Scientist: One side chain stands out on this target, a phenylalanine on a helix that faces the antibody and offers it a broad, greasy aromatic surface. The target is a DUF2922 domain-containing protein from Lacticaseibacillus, and its sequence is: MRSLSLTFKTAANKTKTLRLSAYSGDLTPDVAQKFMTALIDADQFYRDGVKQYATPVSARMIDTTSQDIWTADATA
The starting antibody Fv, VH and then VL, is: VH: EVQLVESGGGLVQPGGSLRLSCAASGFILDDRLMHWVRQAPGKGLEWVGLINPDVNLSIYDPKFQDRATISADNSKNTAYLQMNSLRAEDTAVYYCARLLGIRRPYWGQGTLVTVSS VL: DIQMTQSPSSLSASVGDRVTITCRASRDDDVDVNWYQQKPGKAPKVLIYYNTYLAEGVPSRFSGSGSGTDYTLTISSLQPEDFATYYCLQGFEIPLTFGQGTKVEIK

In silico complex, binder last:
């Protein structure tokens, strides 16, 4: 399972991470940076007057896999 | 001044597909986020997803990921929502919206999609 | 995901009444909540940004407050044009989520 992890600093210099599993588009470094900039420039995401997406830190692809070792037969 | 106009709604059979358009005027569709929101008749508002039109990167509510694609064509100043494998519960008015910042939220008037045999 | 549970689902009130509508967030994250008004056949209209900021052109009888998990919209003296459905929206985290709505009806 692939997810995109976007990490920012808030305007209060705290870490804010946005993890997204439902996305489409090509994820190059340039695309990721421009998308993060759009979240910052949207100026929409505040908590107690503190801008949540203020400074971009990183974009990370997280790929999680699982492998069934055994599964019960569910046929009826 | 600023307008968002949705179009492309109509009657579609279950299992069918439809592409909705959101034409922007009075501003340039750029690296601003554009949202799609829907509302089934008599029901509440439901966020579908958003797009950054500059890079064509779209984010979805996971429940739509398998059936929805949001895209943009900046040469036409237009965003799109493609819905596939439509079901009766997808019957709704679909809005495109700018939910950006304090100063400039704006909603289109909506386009009705009816999924019925 | 942050879910917003809005209450009540409907209420009846008279002109001049003080009306309070509540949204509860599923996580204690001090989210910022926007409030929308929607009349039948119309697109939603923003009333309140970021819990407390009144949108341009919105009458001062509307106010918002809240923190933690509990957020409220208050209409200090209900007017005839305020009979509508009201929605909260958490715009803090993607995916964005709306409350289920509160229909305010004339008594």
């Amino acid at each position: 399972m692939r997810s995109l992890s976007l990490t920012f600093k808030t305007a209060a210099n705290k870490t804010k991470t946005l993890r997204l599993s439902a996305y489409s588009g090509d994820l190059t470094p340039d695309v990721a940076q421009k998308f993060m900039t759009a979240l910052i420039d949207a100026d929409q995401f505040y908590r107690d007057g503190v801008k949540q997406y203020a400074t971009p830190v990183s974009a990370r692809m997280i790929d999680t896999t699982s492998q069934d070792i055994w599964t019960a037969d569910a046929t009826a | 001044e600023v307008q968002l106009v949705e179009s492309g709604g109509g009657l579609v059979q279950p299992g069918g597909s439809l592409r909705l358009s959101c034409a922007a005027s009075g501003f340039i569709l750029d690296d601003r986020l554009m949202h799609w929101v829907r509302q089934a008749p008599g029901k509440g508002l439901e966020w579908v997803g958003l797009i950054n039109p500059d890079v064509n990167l779209s984010i979805y509510d996971p429940k739509f990921q398998d059936r929805a694609t949001i895209s943009a064509d900046n040469s036409k100043n237009t965003a799109y929502l493609q819905m596939n494998s439509l079901r009766a519960e997808d019957t709704a008015v679909y809005y495109c919206a700018r939910l950006l910042g304090i100063r400039r939220p704006y909603w289109g008037q909506g386009t009705l999609v009816t999924v019925s045999s | 995901d942050i879910q917003m549970t809005q209450s009540p689902s409907s209420l009846s009130a008279s002109v001049g009444d003080r009306v309070t509508i509540t949204c509860r967030a599923s996580r204690d994250d001090d989210v910022d909540v926007n409030w929308y008004q929607q009349k039948p056949g119309k697109a939603p209209k923003v009333l309140i940004y970021y819990n407390t900021y009144l949108a341009e052109g919105v009458p001062s009888r509307f106010s918002g407050s809240g923190s933690g998990t509990d957020y409220t919209l208050t209409i200090s003296s209900l007017q005839p044009e305020d009979f509508a459905t009201y929605y909260c929206l958490q715009g803090f985290e993607i995916p964005l989520t709306f409350g289920q709505g509160t229909k305010v009806e004339i008594k």
That phenylalanine is Phe35. What surrounds it in the starting design?

Colleague: VH Leu50, Asn52, Leu57 and Ile59 all pack on it. Nearby, VH Ser58 and Tyr60 pair backbone to backbone with target Ser24 and Ala22, while VL covers the loop around target Tyr46 and Arg47. Numbers run straight along each chain. Every structure and every change in binding we discuss is computed; none has been measured.

Scientist: The first design is VH Ser58Asn + VL Tyr50Val + VL Phe92Tyr. How does it compare with the start?

Colleague: Predicted affinity is lower, so the start remains the incumbent. In the start, VH Ser58 pairs with target Ser24 through its backbone, VL Phe92 packs on target Arg47, and VL Tyr50 packs on target Gln44 and Tyr46 while its side chain hydrogen-bonds to the backbone of Asp43. The model doesn't settle on a reliable pose for the new design, so the replacement contacts are unknown. Valine's side chain cannot hydrogen-bond, which may be part of the loss, but the three replacements can't be separated.

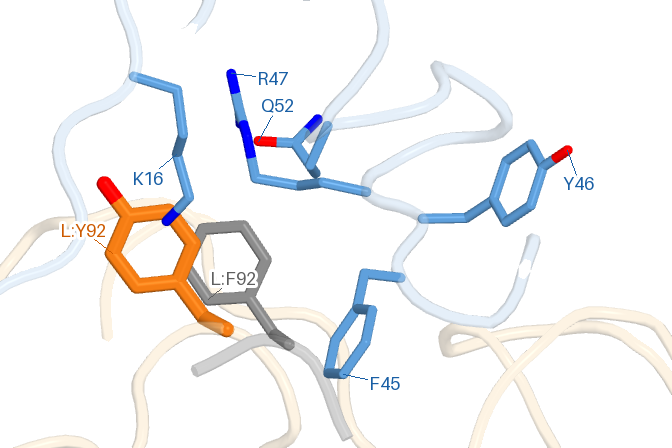
VL Phe92Tyr, with the old side chain in gray, the new one in orange and target residues Lys16, Phe45, Tyr46, Arg47 and Gln52 in blue. These views use one predicted model apiece and draw its polar contacts as dashes; the description keeps to bonds found in a majority of the models.

Scientist: Next is VH Arg103Thr + VL Glu93Asp. Neither original residue has a steady contact with the target. What happens?

Colleague: This design is predicted to stabilize the complex by a large margin, and both replacements carry forward. The contacts explain little of that. VH Thr103 still has no steady contact, and VL Asp93 only grazes target Lys16, Leu18, Phe45 and Tyr53. Asp keeps Glu's negative charge on a shorter side chain, which may suit a spot beside Lys16. How much each replacement contributes is unknown.

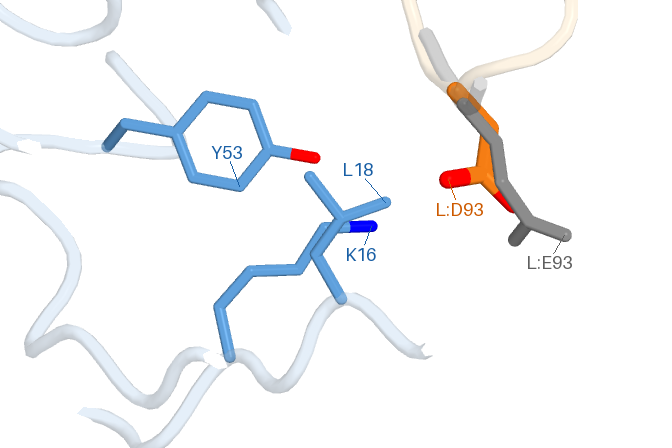
VL Glu93Asp beside target residues Lys16, Leu18 and Tyr53.

Scientist: Now two leucines in VH: Leu50Ser + Leu57Lys. Leu50 packs on target Phe35, and Leu57 reaches Phe35 as well as Gly25, Leu27 and Val31. How does this design fare?

Colleague: Much lower predicted affinity, so the incumbent stays. No dependable pose comes out of the modelling. The likely reason is polarity: a small hydroxyl side chain and a charged one take the place of two greasy ones against a mostly greasy surface. The pair was tried together, so the blame can't be divided.

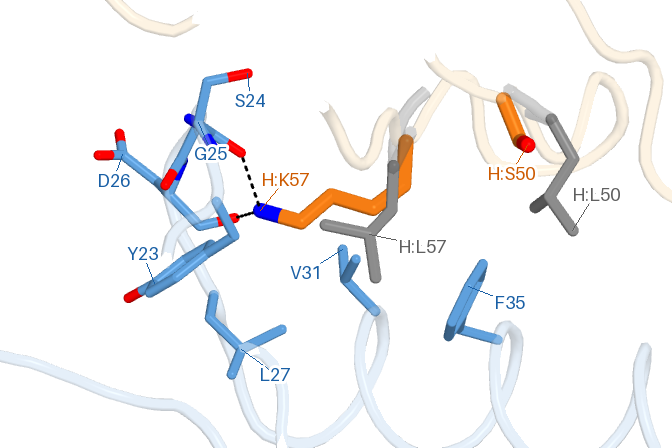
VH Leu57Lys and Leu50Ser near target residues Tyr23, Ser24, Gly25, Asp26, Leu27, Val31 and Phe35.

Scientist: What about VH Ser58Phe + VH Gly101Thr + VL Asp32Tyr?

Colleague: It is predicted to destabilize the complex severely, and nothing is kept. VL Asp32 has the most to lose. In the incumbent it pairs through its backbone with target Tyr46, packs on Tyr46 and Arg47, and uses its side chain to hydrogen-bond to the backbone of Asp48 and Gly49. Tyrosine is far bulkier and lacks the negative charge, so it probably can't stand in for aspartate there. VH Ser58 again has its backbone pairing with target Ser24 at stake, while VH Gly101 only brushes Ala42, Asp43 and Gln44. With no trustworthy pose, the three effects stay tangled.

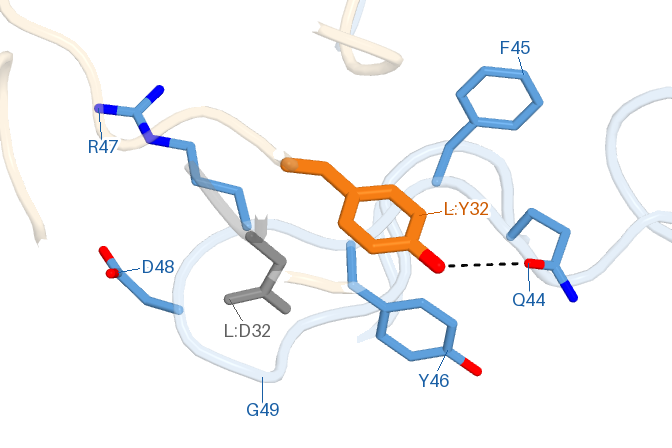
VL Asp32Tyr at the target loop, with Gln44, Phe45, Tyr46, Arg47, Asp48 and Gly49 drawn.

Scientist: Here is a replacement on its own: VH Val55Ile. Valine packs on target Val31 and Lys34, and isoleucine is just one carbon larger. Does that matter?

Colleague: Yes, predicted affinity is lower, and valine stays. Isoleucine keeps both contacts and adds Phe35, yet VH Leu33 loses its packing on target Leu39. The extra bulk may shift the fit enough to cost more than it brings, so a longer local contact list doesn't guarantee a better design.

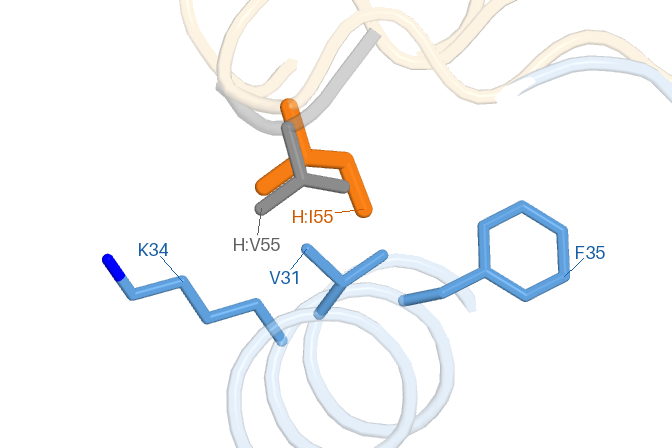
VH Val55Ile against target residues Val31, Lys34 and Phe35.

Scientist: And VH Leu100Thr + VL Asp29Leu?

Colleague: The prediction is much weaker binding, so the incumbent is unchanged. VH Leu100 only grazes target Ala42, Asp43 and Gln44. VL Asp29 hydrogen-bonds to target Arg47 through its backbone, a contact that doesn't depend directly on its side chain. Leucine does remove a negative charge near Arg47, which may hurt, but these modest contacts don't account for so large a drop. The pose is unreliable, and neither replacement is isolated.

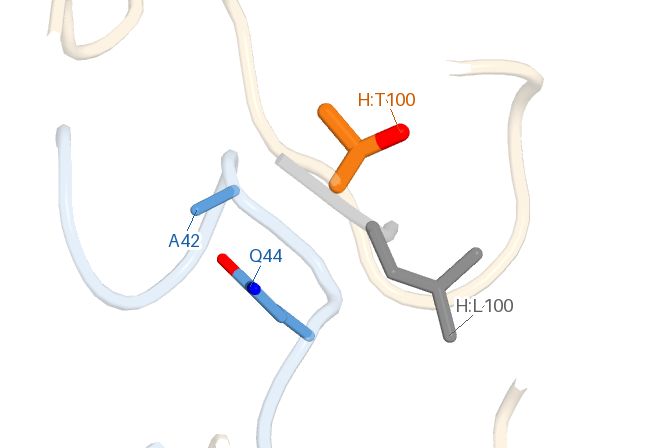
VH Leu100Thr near target residues Ala42 and Gln44.

Scientist: The next design is VH Leu33Arg + VH Gly101Lys + VL Phe92Asn. The old leucine packs on target Ala38 and Leu39, and the old phenylalanine on Arg47 and Gln52. What is the result?

Colleague: Predicted affinity falls sharply, and all three replacements are dropped. The clearest mismatch is probably VH Arg33, which puts a long, charged side chain where a greasy one met alanine and leucine. VL Asn92 also gives up an aromatic ring. The model finds no convincing pose, so it can't show whether VH Lys101 reaches the acidic Asp43 nearby, or which replacement does the most harm.

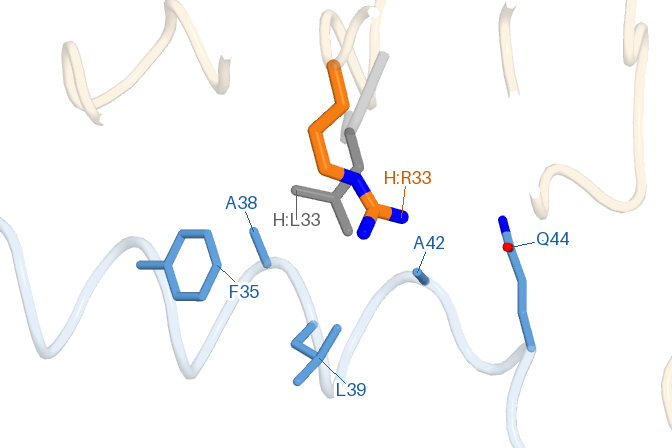
VH Leu33Arg with target residues Phe35, Ala38, Leu39, Ala42 and Gln44.

Scientist: Then VH Val55Thr + VL Tyr50Glu?

Colleague: Lower predicted affinity, so both originals stay. This time the pose is readable. VH Thr55 still packs on target Val31 and Lys34. VL Glu50 keeps its packing on Tyr46 but loses the side-chain hydrogen bond to the backbone of Asp43, and a second negative charge near that aspartate is probably unwelcome. There are gains elsewhere, including a salt bridge from VH Asp54 to target Lys34, but they don't rescue the design. The two replacements remain unseparated.

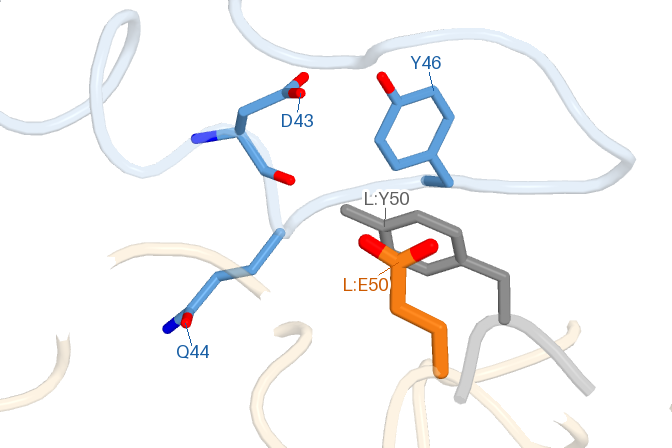
VL Tyr50Glu near target residues Asp43, Gln44 and Tyr46.

Scientist: How about VH Ile59Ser + VH Leu100Tyr + VL Leu96Tyr? In the incumbent, Ile59 packs on target Leu20 and Phe35, and Leu96 on target Phe45.

Colleague: This one is predicted to destabilize the complex badly, and the incumbent holds. Serine is too small and polar to replace isoleucine's greasy cover over Leu20 and Phe35, which is a plausible part of the loss. The two tyrosines add bulk at VH 100 and VL 96, but without a dependable pose their effects can't be read, nor can the damage be shared out.

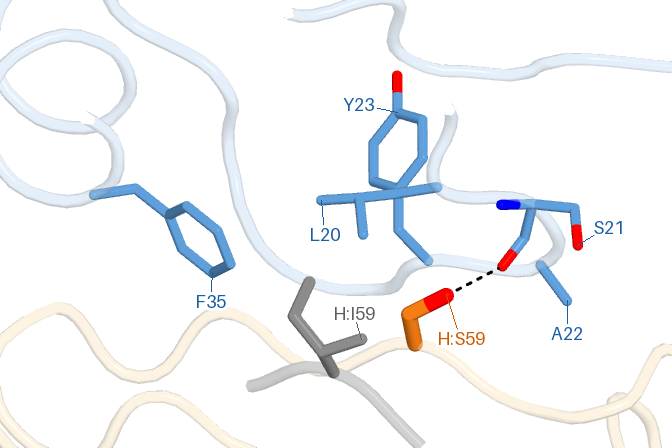
VH Ile59Ser near target residues Leu20, Ser21, Ala22, Tyr23 and Phe35.

Scientist: VL Asp30 sits close to target Asp48, so two negative charges face each other. What does VL Asp30Tyr do by itself?

Colleague: Almost nothing: predicted affinity is essentially unchanged, and the replacement isn't carried forward. Tyrosine removes the like charge and packs on Asp48, and VL Asp32 gains a side-chain hydrogen bond to the backbone of Arg47. Against that, the backbone pairing between VL residue 30 and Asp48 disappears. These gains and losses may simply cancel.

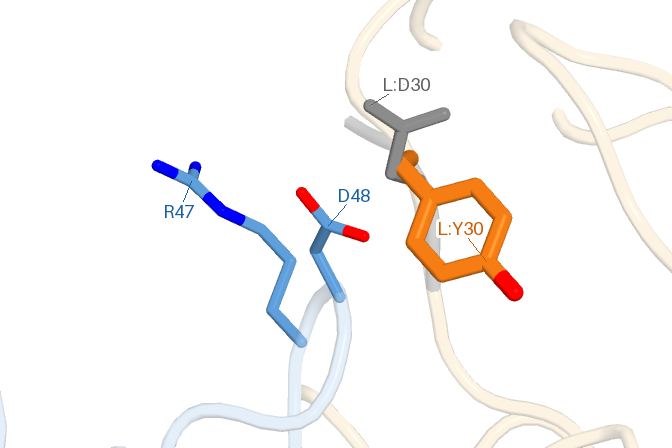
VL Asp30Tyr beside target residues Arg47 and Asp48.

Scientist: And VL Asp32Glu, also alone? The charge is the same and the side chain is slightly longer.

Colleague: Predicted affinity is lower, so aspartate stays. Glutamate merely skims Tyr46, whereas aspartate has its backbone pairing there, its packing on Tyr46 and Arg47, and its side-chain hydrogen bonds to the backbone of Asp48 and Gly49. Since the charge is kept, the extra length is the likely problem.

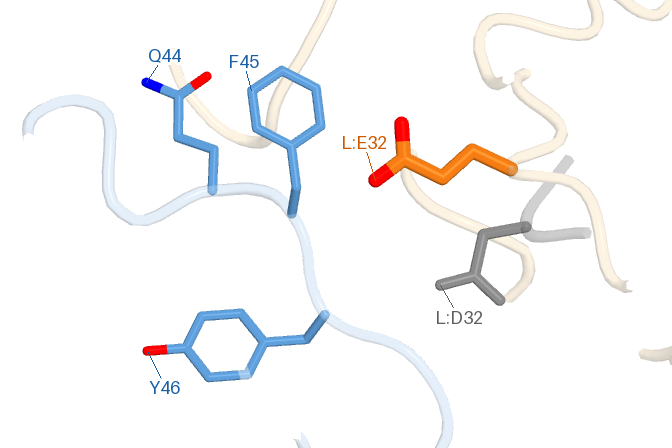
VL Asp32Glu, with the old binder laid onto the new pose and target residues Gln44, Phe45 and Tyr46 drawn.

Scientist: Back to VH 100, with Leu100Ser as the only replacement. What changes?

Colleague: Predicted affinity is higher, and VH Ser100 joins the incumbent. Leucine only grazes the target, while serine packs on Ala42, and VH Leu33 gains packing on Phe35. A smaller side chain may let the loop sit closer to the small alanine. Threonine and tyrosine at this position appeared only alongside other replacements, so their own effects remain unknown.

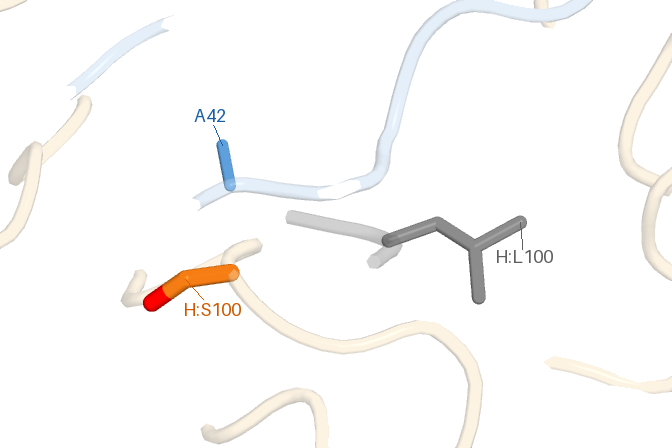
VH Leu100Ser near target Ala42, with the old binder laid onto the new pose.

Scientist: Next, three VH replacements on top of that: Arg32Lys + His35Gln + Gly101Arg.

Colleague: The trio is predicted to stabilize the complex further, and all three become part of the incumbent. VH Arg101 keeps the backbone pairing with target Ala42 and adds a salt bridge to Asp43, a natural match of opposite charges. VH Leu99 now packs on Ala42 and Gln44. A few contacts go, among them VH Asn52 on Phe35. VH Lys32 and Gln35 make no steady contact, so Arg101 is the likeliest contributor, though no design tests it alone.

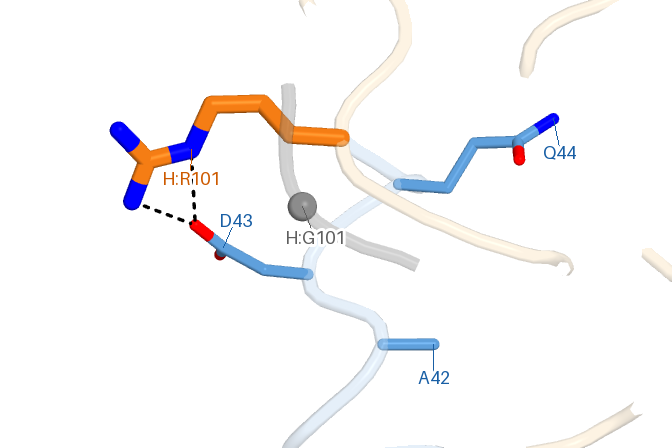
VH Gly101Arg with target residues Ala42, Asp43 and Gln44.

Scientist: What about VL Pro95Ile, where the proline has no steady contact?

Colleague: No real difference in predicted affinity, so proline stays. Isoleucine has no steady contact either. Around it, contacts are traded: VL Asp28 gains a salt bridge with target Arg47, while VL Asp93 loses one with Lys16. That exchange may be why the result is level.

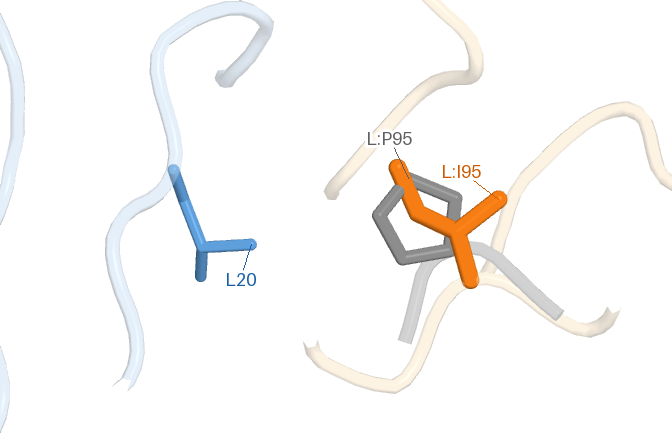
VL Pro95Ile near target Leu20.

Scientist: And VH Val55Pro + VL Phe92Ala?

Colleague: Predicted affinity is lower, and neither replacement is kept. VH Pro55 still packs on target Val31 and Lys34. VL Phe92 packs on Lys16 in the incumbent; Ala92 instead hydrogen-bonds to Lys16 through its backbone. Alanine gives up the aromatic bulk, a likely cost, and VH Leu99 also loses its packing on Ala42. The two replacements can't be judged separately.

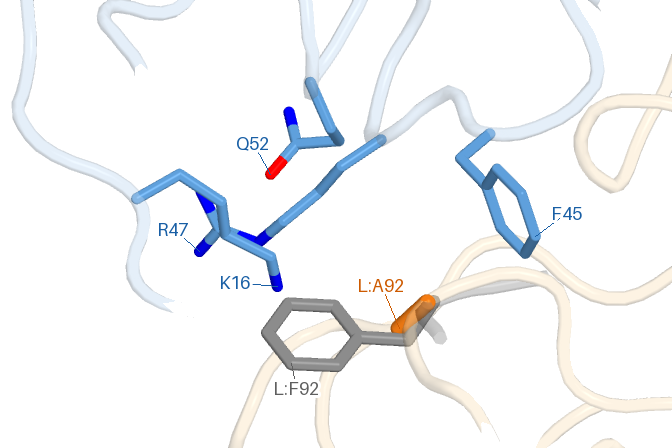
VL Phe92Ala near target residues Lys16, Phe45, Arg47 and Gln52.

Scientist: So which design finishes as the best?

Colleague: The one carrying VH Arg32Lys + His35Gln + Leu100Ser + Gly101Arg + Arg103Thr and VL Glu93Asp. Its predicted affinity is much higher than the start's, with a confident modelled interface. The final VH and VL are: VH: EVQLVESGGGLVQPGGSLRLSCAASGFILDDKLMQWVRQAPGKGLEWVGLINPDVNLSIYDPKFQDRATISADNSKNTAYLQMNSLRAEDTAVYYCARLSRITRPYWGQGTLVTVSS VL: DIQMTQSPSSLSASVGDRVTITCRASRDDDVDVNWYQQKPGKAPKVLIYYNTYLAEGVPSRFSGSGSGTDYTLTISSLQPEDFATYYCLQGFDIPLTFGQGTKVEIK

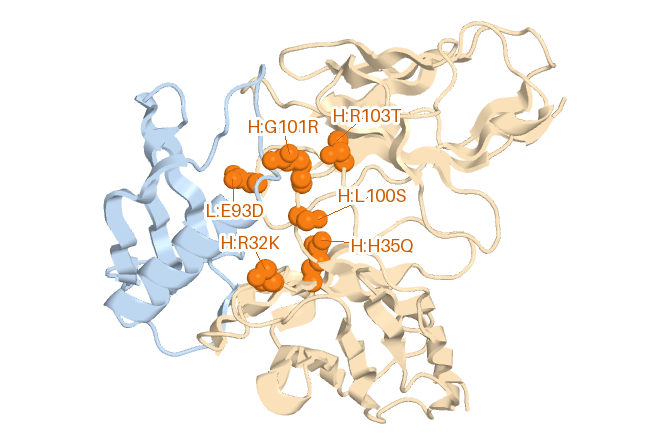
The whole final complex, with the target in pale blue, the binder in pale orange and the side chains that differ from the start as orange spheres.

Scientist: What does this target want from a binder, then?

Colleague: The predictions favor a greasy VH surface over the helix. Leu33, Leu50, Leu57 and Ile59 cover Phe35 and its neighbors, and every design that puts a polar or charged side chain among them does much worse, though always in combination. At VH 55, valine is favored: isoleucine alone is worse, and threonine and proline also lose in combinations.

Scientist: And at the edges of that patch?

Colleague: VH Ser58 and Tyr60 pair with the target strand through their backbones. Asparagine and phenylalanine at 58 appear only in losing combinations, so serine is the cautious choice. At the tip of the third VH loop, small Ser100 is favored beside Ala42, and Arg101 suits acidic Asp43. Lysine at 101 loses in a combination, so positive charge alone is no guarantee.

Scientist: What should VL provide?

Colleague: Aspartate at 32, where length and charge both seem to matter, and probably aspartate at 93, which forms a salt bridge with Lys16 in the final model. Tyr50 and Phe92 look worth keeping, since each replacement there sits in a losing combination. VL 30 and 95 tolerate the single changes tried. The things to avoid are polar groups against the greasy helix, extra negative charge near Asp43, and added bulk where the fit is already close.